Target, a xylose isomerase-like TIM barrel domain-containing protein from a Verrucomicrobiota bacterium, possibly one domain of it: MLDEIAAPHVGYWHDMGHIQIKENLGFLDHAEWLRTIAHRTIGCHMQDVNWPGQDHQPPFLGDMKLEPLTRLLPENCQIVWELSPRLSSEEVIQSRGIWKERFGE
Starting binder, an antibody Fv with heavy and light variable domains: VH: EVQLLESGGGLVQPGGSLRLSCAASGISIFDYYYMYWVRQAPGKGLEWIGSIFSGRRTVTYYADSAKGRFTISRDNSKNTLYLQMNSLRAEDTAVYYCARDLTSYSGNDLLWGQGTLVTVSS VL: DIQMTQSPSSLSASVGDRVTITCQASESIRPAFLAWYQQKPGKAPKLLIYRASSLQSGVPSRFSGSGSGTDFTLTISSLQPEDFATYYCQQSSPSSPYRLTFGGGTKVEIK

Computed backbone of the complex, before any changes:
């Protein structure tokens, strides 16, 4: 109880895959959502999505236009990759290579 | 309801300069999508010239044919995209279109302007 | 850079004909990033098919798209007078969505 009163400020963690699935179902515009919530965003669960709802795909190897969405994240946003355990090492290496090329380290 | 309208085309001599404008209307948000310039020489196909994305940081990309000569910029207060073209050549003669992504997750469906003609000739 | 090779560059056809236009990519692309456009003289391109096979709103059902990997096809099942135009395939890579790549175009002319 008292610890909750003194708790640190809680921010928003963006789930790239879940929000993309909601956009695919027609519930929202993903880019507008990211822009609207940006001032509260502190972290992101990063993934790609194959249409319409197969999530946990390696970034840049799925159906999302991922670069523009990722550039909407705040500069200090923590990024945690949410990958399927069934991915091959080749897929992960390819995906991380494209990420490094696009965004750097 | 959403429209893009290019302007600023005309006749210019080789080596000259010209600035094209692309005014957007019916869109409350122009940021957070790629905007493109695409040209079409008379009787020829479509050629991507360059792109701009403006989130917290503006990023621009150019085709080899445009690099070093063309600059893409924008003014959010006027909801307008610009193409500054310098050191113009005869092969730059074309209809110039601006275009915008229609969705954030795919780059293959575009909203197009009507085009503006640039003629580079003596 | 991915190249899109569109075939044929032109064709002549009669009203009622079935028309097939192909695009071949220099490497495999995901269907989500493949579109087909129609362009009439003096007009901007008009979207027909997105995601390789999804029909844009307001486009007649005689237009269809298919394909995956490197090979994509636009089909007009029964050509109409208003379909005489130039057709373009277009793609962008998931890793480079800023770059638009167009096929060379296919001009469909009246026989």

All structures and binding outcomes described here were computed, not measured. Antibody residues are numbered sequentially along each chain.

The binding site on the target combined helical residues (Glu23, Ala31, Arg35, Glu67, Pro68, Leu69, Arg71, Leu72, Gln94, Ile98 and Arg102) with loop residues (Asp29, Asn50, Trp51, Phe60, Leu61, Gly62, Asp63, Met64, Lys65 and Glu75). It was therefore a patchwork of greasy surface and charges of both signs. In the starting model, the heavy chain covered the helices: Tyr34 and Tyr61 hydrogen-bonded to target Glu67, and Phe53 lay against Pro68, Arg71 and Leu72. Heavy Tyr105, in the third heavy loop, sat against Gln20, Glu23 and Trp51. The light chain covered the loops, with Arg30 forming a salt bridge with Asp63, Phe33 against Asp63 and Met64, and Pro94 against Phe60.

The first mutant was built on the starting design. For heavy I29L + Y32F + Y33K + S104F, the model expected binding to fall by a large margin, and the working design was unchanged. Before the changes, heavy Tyr32 packed against target Arg35 and Leu72, Tyr33 hydrogen-bonded to Asp29, and Ser104 hydrogen-bonded to Glu23; Ile29 had no steady contact. The mutant's placement was too uncertain for new contacts to be read. Phe104 may have contributed, since it put a greasy ring where a small polar residue had met a charge, but the four changes cannot be separated.

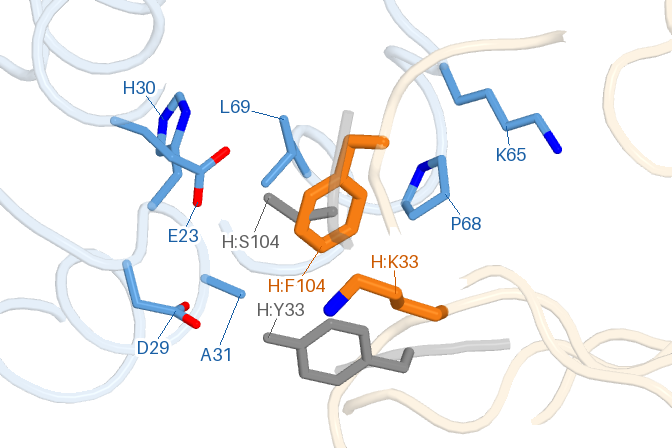
Heavy S104F and Y33K near target Glu23, Asp29 and Lys65, with the old side chains in gray, the new ones in orange and the target's residues in blue. Only one of the repeated predictions is pictured each time, with dashes for its possible hydrogen bonds; a bond that most other predictions lack is treated as absent in the text.

The next mutant changed one residue in the third light-chain loop. The binder with light P94W was predicted to be a much weaker hit than the working design, and it was set aside. Light Pro94 had rested against target Phe60. No reliable placement emerged for Trp94, so its contacts are unknown. The likeliest reason is size, a large double ring having replaced a compact proline.

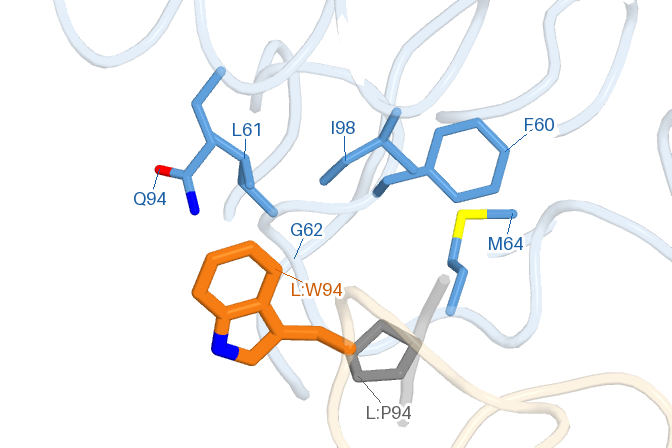
Light P94W near target Phe60, Leu61 and Ile98.

The neighboring position came next. The complex formed by the target and the binder bearing light S95T was predicted to be tighter than with the working design, and the mutant became the new working design. Light Ser95 had packed on target Ile98 and bonded to Arg102 through its backbone. Thr95 sat only loosely among Phe60, Leu61, Gln94, Ile98 and Arg102. Elsewhere, light Tyr98 gained a hydrogen bond to Glu67, while heavy Tyr34 lost its packing on Pro68. Threonine's additional methyl group may have suited this partly greasy surface, though the looser local contacts do not show it.

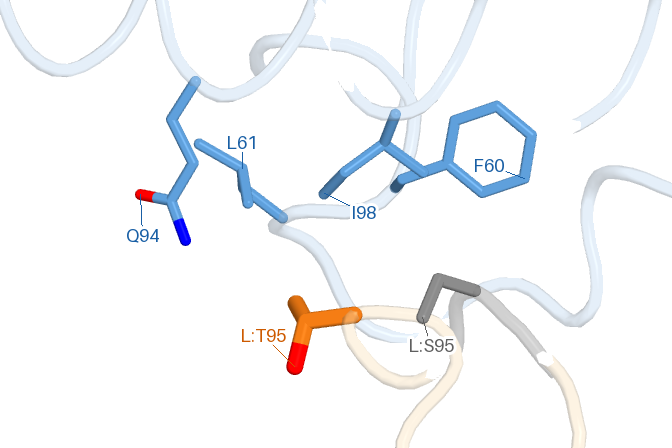
Light S95T near target Phe60, Leu61, Gln94 and Ile98.

Scoring of heavy Y105R + light R30E + T95S + S96T against the target placed it far below the working design in predicted binding, and none of the changes was kept. Heavy Tyr105 had packed on target Glu23 and hydrogen-bonded to Asp29. Light Arg30 had bonded to Asn50 and paired with Asp63. The mutant had no dependable placement. Light Glu30 would have faced Asp63 with a like charge, a probable source of repulsion, but the group does not isolate its effect.

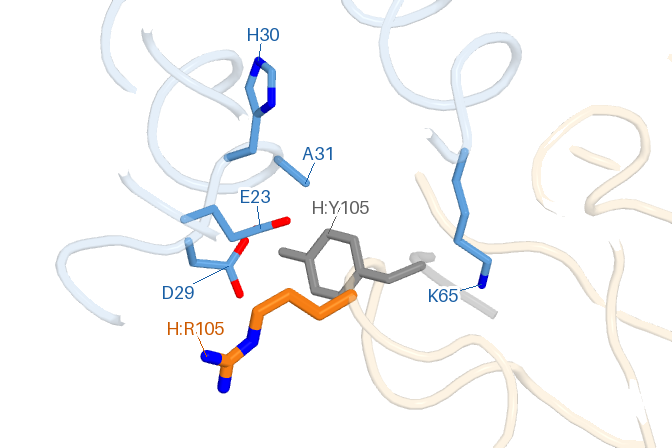
Heavy Y105R near target Glu23, Asp29 and Lys65.

A single change in the first heavy loop followed. The heavy Y32G variant was predicted to engage the target more strongly than the working design did, and it was carried forward. Heavy Tyr32 had packed on target Arg71 and Leu72, whereas Gly32 only skirted Arg35 and Leu72. Its neighbors made up for this: heavy Tyr33 packed on Arg35, Tyr34 on Pro68 and Val59 on Arg71. Light Tyr98 lost its contacts with Glu67 and Arg102. Removing a bulky side chain probably gave the surrounding heavy residues room to settle.

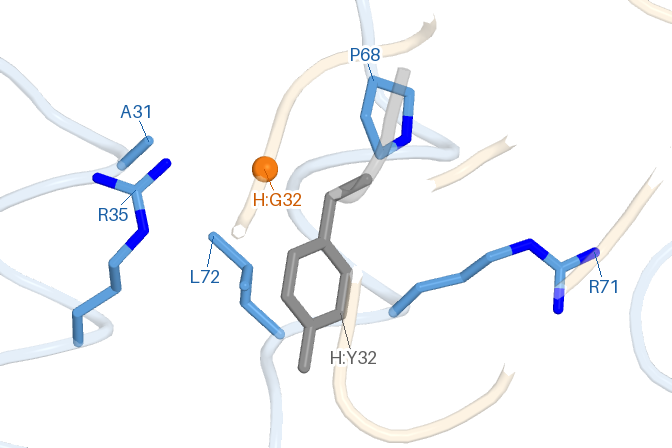
Heavy Y32G near target Arg35, Pro68, Arg71 and Leu72.

For heavy T103G, in the third heavy loop, the model expected binding to hold, and the working design stayed as it was. Heavy Thr103 had no steady contact with the target, and Gly103 came only loosely near Lys65. With no interaction to lose, a neutral result was unsurprising.

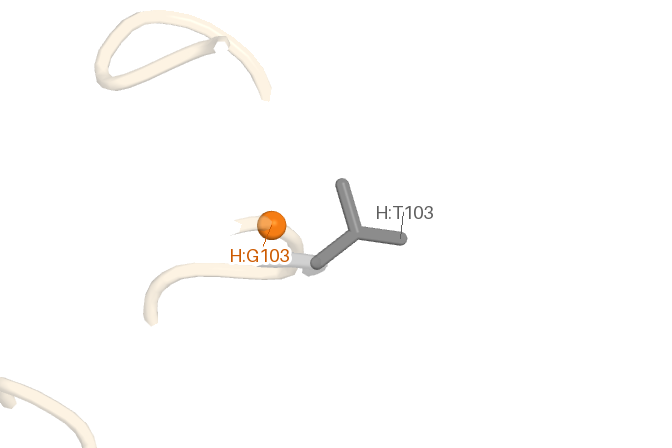
Heavy T103G, with no target residue close enough to be drawn.

The binder with heavy G32A + F53Y + R56K + light T95I was predicted to be a weaker hit than the working design, and it was dropped. Heavy Ala32 gained packing on target Leu72, Tyr53 kept Phe53's contacts with Pro68 and Arg71, and light Ile95 stayed against Ile98. Heavy Lys56, however, lost the contact that Arg56 had made with Glu75. Heavy Tyr105 also moved from Glu23 toward Gln20, Asp63 and Met64. The loss at Glu75 may have mattered, but no single change can be blamed.

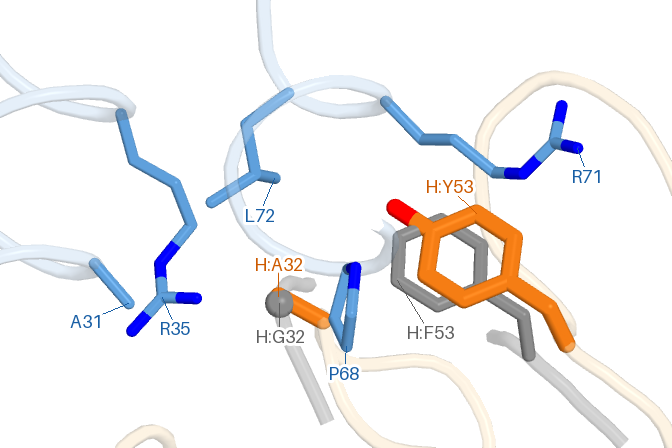
Heavy F53Y and G32A near target Arg35, Pro68, Arg71 and Leu72.

Light position 94 was then tested with a different aromatic residue. The complex formed by the target and the binder bearing light P94Y was predicted to be much looser than with the working design, which was retained. Light Tyr94 still packed on target Phe60 and added Leu61, but the backbone hydrogen bond from Pro94 to Arg102 was gone. Light Thr95 took up a backbone bond to Arg102, while light Phe33 lost contact with Gly62 and Met64. As with tryptophan, the larger side chain probably disturbed the close fit around it.

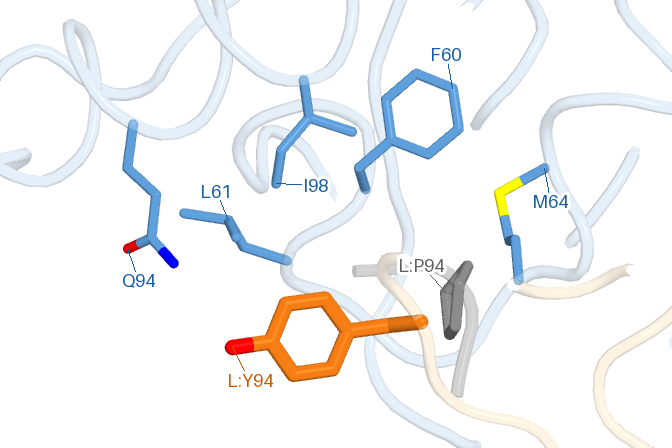
Light P94Y near target Phe60, Leu61, Met64 and Ile98.

Scoring of heavy D31W + Y34F + light R51Y + P97S against the target placed it far below the working design in predicted binding, and the group was rejected. Heavy Asp31 lost a backbone hydrogen bond to target Arg35, although Trp31 packed on Arg35 and Leu72. Heavy Phe34 stayed against Pro68 but lost Tyr34's hydrogen bond to Glu67. Light Tyr51 still packed on Trp51, and light Ser97 was as loosely placed near Arg102 as Pro97 had been. The missing tyrosine hydroxyl at heavy 34 was a plausible cost, though not an isolated one.

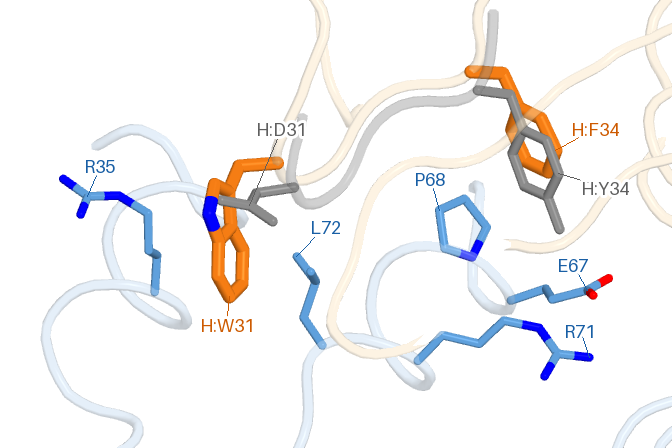
Heavy Y34F and D31W near target Arg35, Glu67, Pro68 and Leu72.

The heavy G107S + light R30L + S96T + P97G variant was predicted to engage the target far less strongly than the working design did, and it was not adopted. Light Leu30 lost Arg30's hydrogen bond to target Asn50 and its salt bridge with Asp63, keeping only loose contact with Leu61 and Gly62. Backbone hydrogen bonds also disappeared from heavy 107 to Lys65 and from light 96 to Arg102. Light Gly97 made the same weak approach to Arg102 as Pro97. An uncharged side chain beside Asp63 was probably a poor exchange, but the other changes cloud the result.

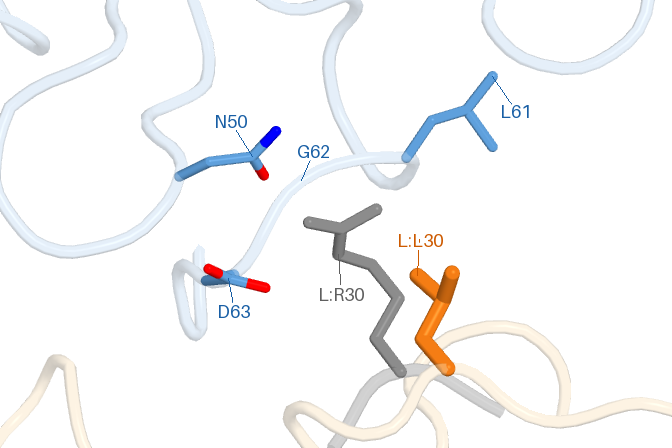
Light R30L near target Asn50, Leu61, Gly62 and Asp63.

For heavy G32S + R56K + R57P + light A32V, the model expected binding to fall, and the working design stood. Heavy Ser32 gained a hydrogen bond to target Arg35 and packing on Leu72, and light Val32 kept Ala32's contact with Asp63. Against that, heavy Arg56 had packed on Glu75 and Arg57 had formed a salt bridge with it; Lys56 and Pro57 only approached Arg71. Lost charge pairing at Glu75 may have outweighed the gains, although the group leaves this unproven.

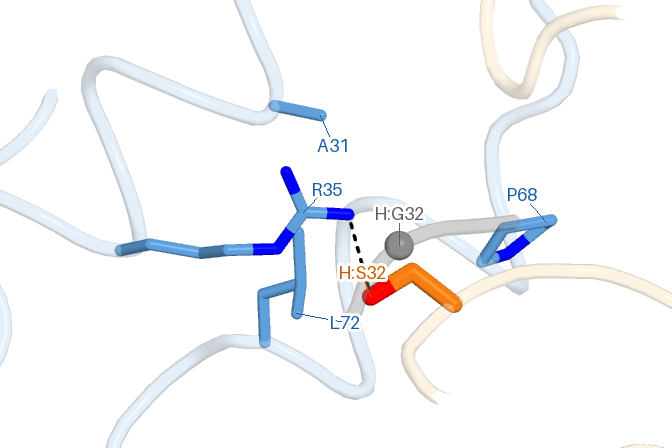
Heavy G32S near target Arg35, Pro68 and Leu72.

The next mutant combined changes in both chains. The binder with heavy T103G + G107S + light R30K + R99W was predicted to be a stronger hit than the working design, and all four changes were carried forward. The antibody shifted on the target. Light Lys30 kept Arg30's contacts with Asn50, Gly62 and Asp63. Light Trp99 packed on Glu67, where Arg99 had made no steady contact. Heavy Gly103 gained a backbone hydrogen bond to Arg35, while Ser107 lost Gly107's backbone bond to Lys65. Heavy Tyr105 added packing on Ala31 and Lys65, and heavy Phe53 lost Pro68. Conserving the positive charge at light 30 probably helped preserve the Asp63 pairing, but the source of the gain cannot be assigned.

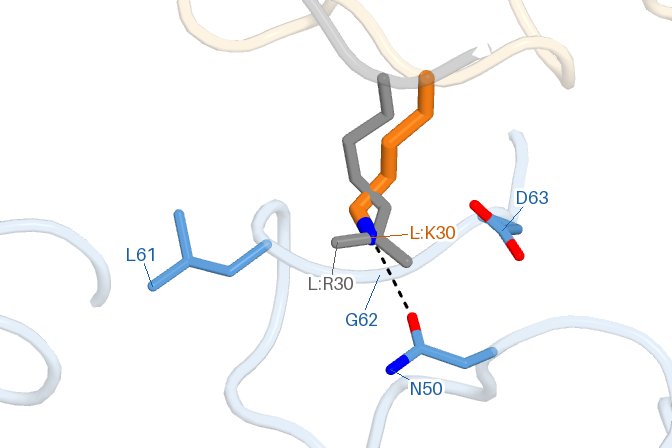
Light R30K near target Asn50, Gly62 and Asp63.

The complex formed by the target and the binder bearing heavy R57L was predicted to be no different from that with the working design, which was left unchanged. In the shifted placement, neither heavy Arg57 nor Leu57 had a steady contact with the target. That probably explains why even a change from charged to greasy made little difference.

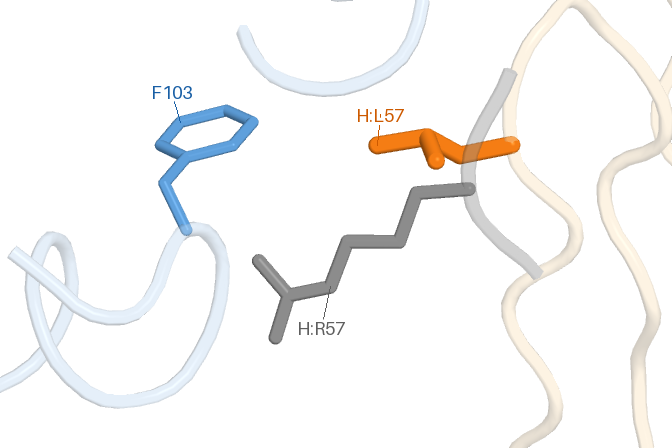
Heavy R57L, with target Phe103 drawn nearby.

Scoring of heavy Y105W against the target placed it below the working design in predicted binding, and the tyrosine was retained. Heavy Trp105 kept Tyr105's packing on target Ala31, Pro68 and Leu69 but lost Lys65. Heavy Asp31 and Tyr33 gained contacts with Arg35, yet the bonds from Gly103 to Arg35 and from Ser104 to Asp29 were lost, along with Tyr34's packing on Arg71. The bulkier ring probably fitted less well and disturbed its surroundings.

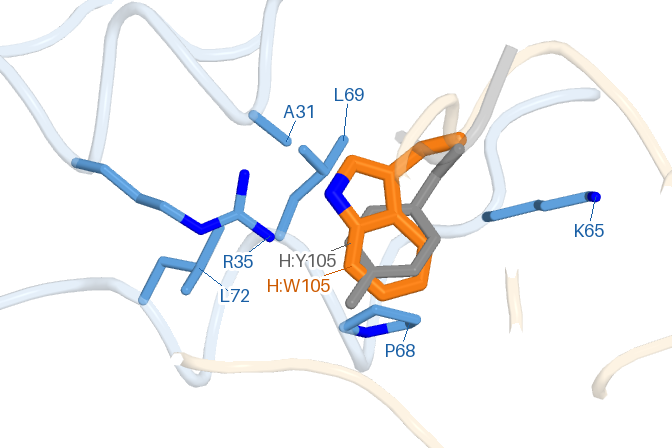
Heavy Y105W near target Ala31, Lys65, Pro68 and Leu69.

The light S96T variant was predicted to engage the target as strongly as the working design did, so the change was not adopted. Light Ser96 had only loosely approached target Arg102, whereas Thr96 formed a backbone hydrogen bond to it. Heavy Ser106 also gained packing on Glu23. The two side chains are both small and polar, which may be why the prediction barely moved.

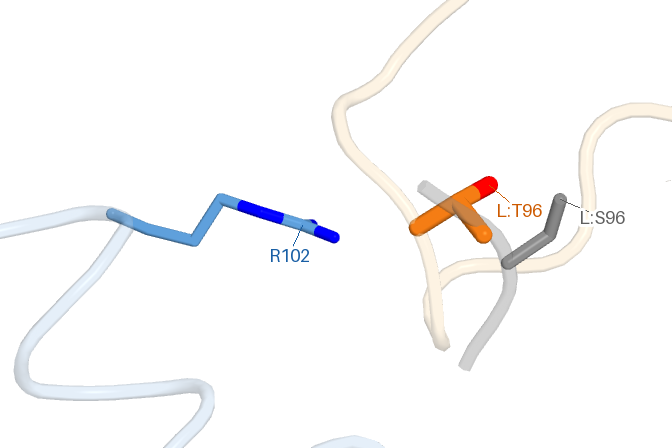
Light S96T near target Arg102.

For heavy Y105F + S107G + light T95S + W99Y, the model expected binding to fall by a large margin, and the working design was kept. The antibody shifted again. Heavy Phe105 left target Ala31, Lys65, Pro68 and Leu69 for Gln20, Asn24, Trp51, Asp63 and Met64. Light Tyr99 lost Trp99's packing on Glu67, and Ser95 touched only the edges of Ile98 and Arg102. Heavy Gly107 regained a backbone bond to Lys65, but the bonds from Gly103 to Arg35 and from Ser104 to Asp29 disappeared. Loss of the tyrosine hydroxyl at heavy 105 may have contributed; the group does not isolate it.

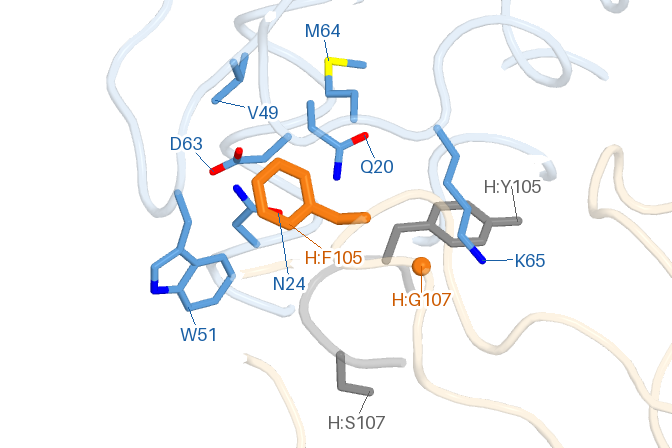
Heavy Y105F and S107G near target Trp51, Asp63, Met64 and Lys65, with the old binder laid onto the new pose.

The binder with light F33L was predicted to be a much weaker hit than the working design, and the phenylalanine stayed. Light Phe33 had packed on target Asp63 and Met64, while Leu33 turned to Lys65 instead. Light Thr95 gained contacts with Ile98 and Arg102, but light Lys30 lost Gly62, light Ala32 lost Asp63 and heavy Tyr34 lost Arg71. Leucine lacks the flat aromatic ring, which probably accounts for the poorer fit.

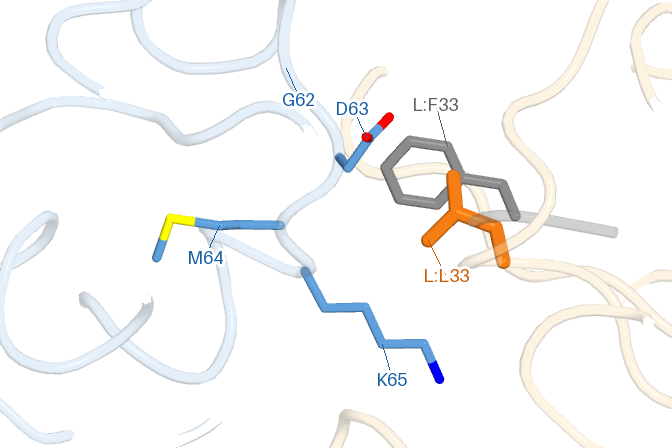
Light F33L near target Gly62, Asp63, Met64 and Lys65.

This was the last mutant, so the best design overall was the working design carrying heavy Y32G + T103G + G107S + light R30K + S95T + R99W. Its predicted binding was far stronger than that of the starting design, and its interface was modelled with confidence.

Final binder, heavy and light variable domains: VH: EVQLLESGGGLVQPGGSLRLSCAASGISIFDGYYMYWVRQAPGKGLEWIGSIFSGRRTVTYYADSAKGRFTISRDNSKNTLYLQMNSLRAEDTAVYYCARDLGSYSSNDLLWGQGTLVTVSS VL: DIQMTQSPSSLSASVGDRVTITCQASESIKPAFLAWYQQKPGKAPKLLIYRASSLQSGVPSRFSGSGSGTDFTLTISSLQPEDFATYYCQQSSPTSPYWLTFGGGTKVEIK

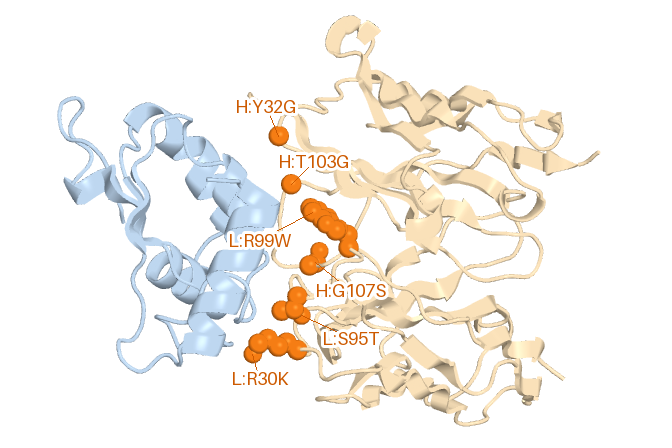
The whole final complex, with the target in pale blue, the binder in pale orange and the side chains that differ from the start as orange spheres.

The predictions favored a binder that matched this target's mixed surface closely. The clearest evidence came from positions changed alone. Light 94 favored compact proline beside Phe60, and both large aromatic replacements were much worse. Light 33 favored phenylalanine against Asp63 and Met64 over leucine. Heavy 105 favored tyrosine over tryptophan; arginine and phenylalanine also appeared there only in losing groups. At heavy 32, glycine was better than tyrosine, and alanine and serine offered no demonstrated advantage. At light 95, threonine was better than serine, while isoleucine was tested only in a losing group.

Other preferences were less certain because the changes came together. A positive side chain at light 30 suited Asp63, with lysine and arginine making the same contacts; glutamate and leucine there belonged to much weaker groups. Heavy Arg56 formed a salt bridge with Glu75 in the final model, and lysine lost the Glu75 contact in both groups that tried it. Heavy Tyr34 bonded to Glu67 and Arg71, so keeping its hydroxyl seemed prudent. Tryptophan at light 99 added packing on Glu67, but its own contribution was never isolated.

Heavy 57 and light 96 tolerated the single changes tried in the later working design, making them less promising places to seek gains. Overall, the predictions favored keeping the well-fitted aromatic residues, placing positive charge opposite Asp63 and Glu75, and avoiding added bulk at light 94 and heavy 105.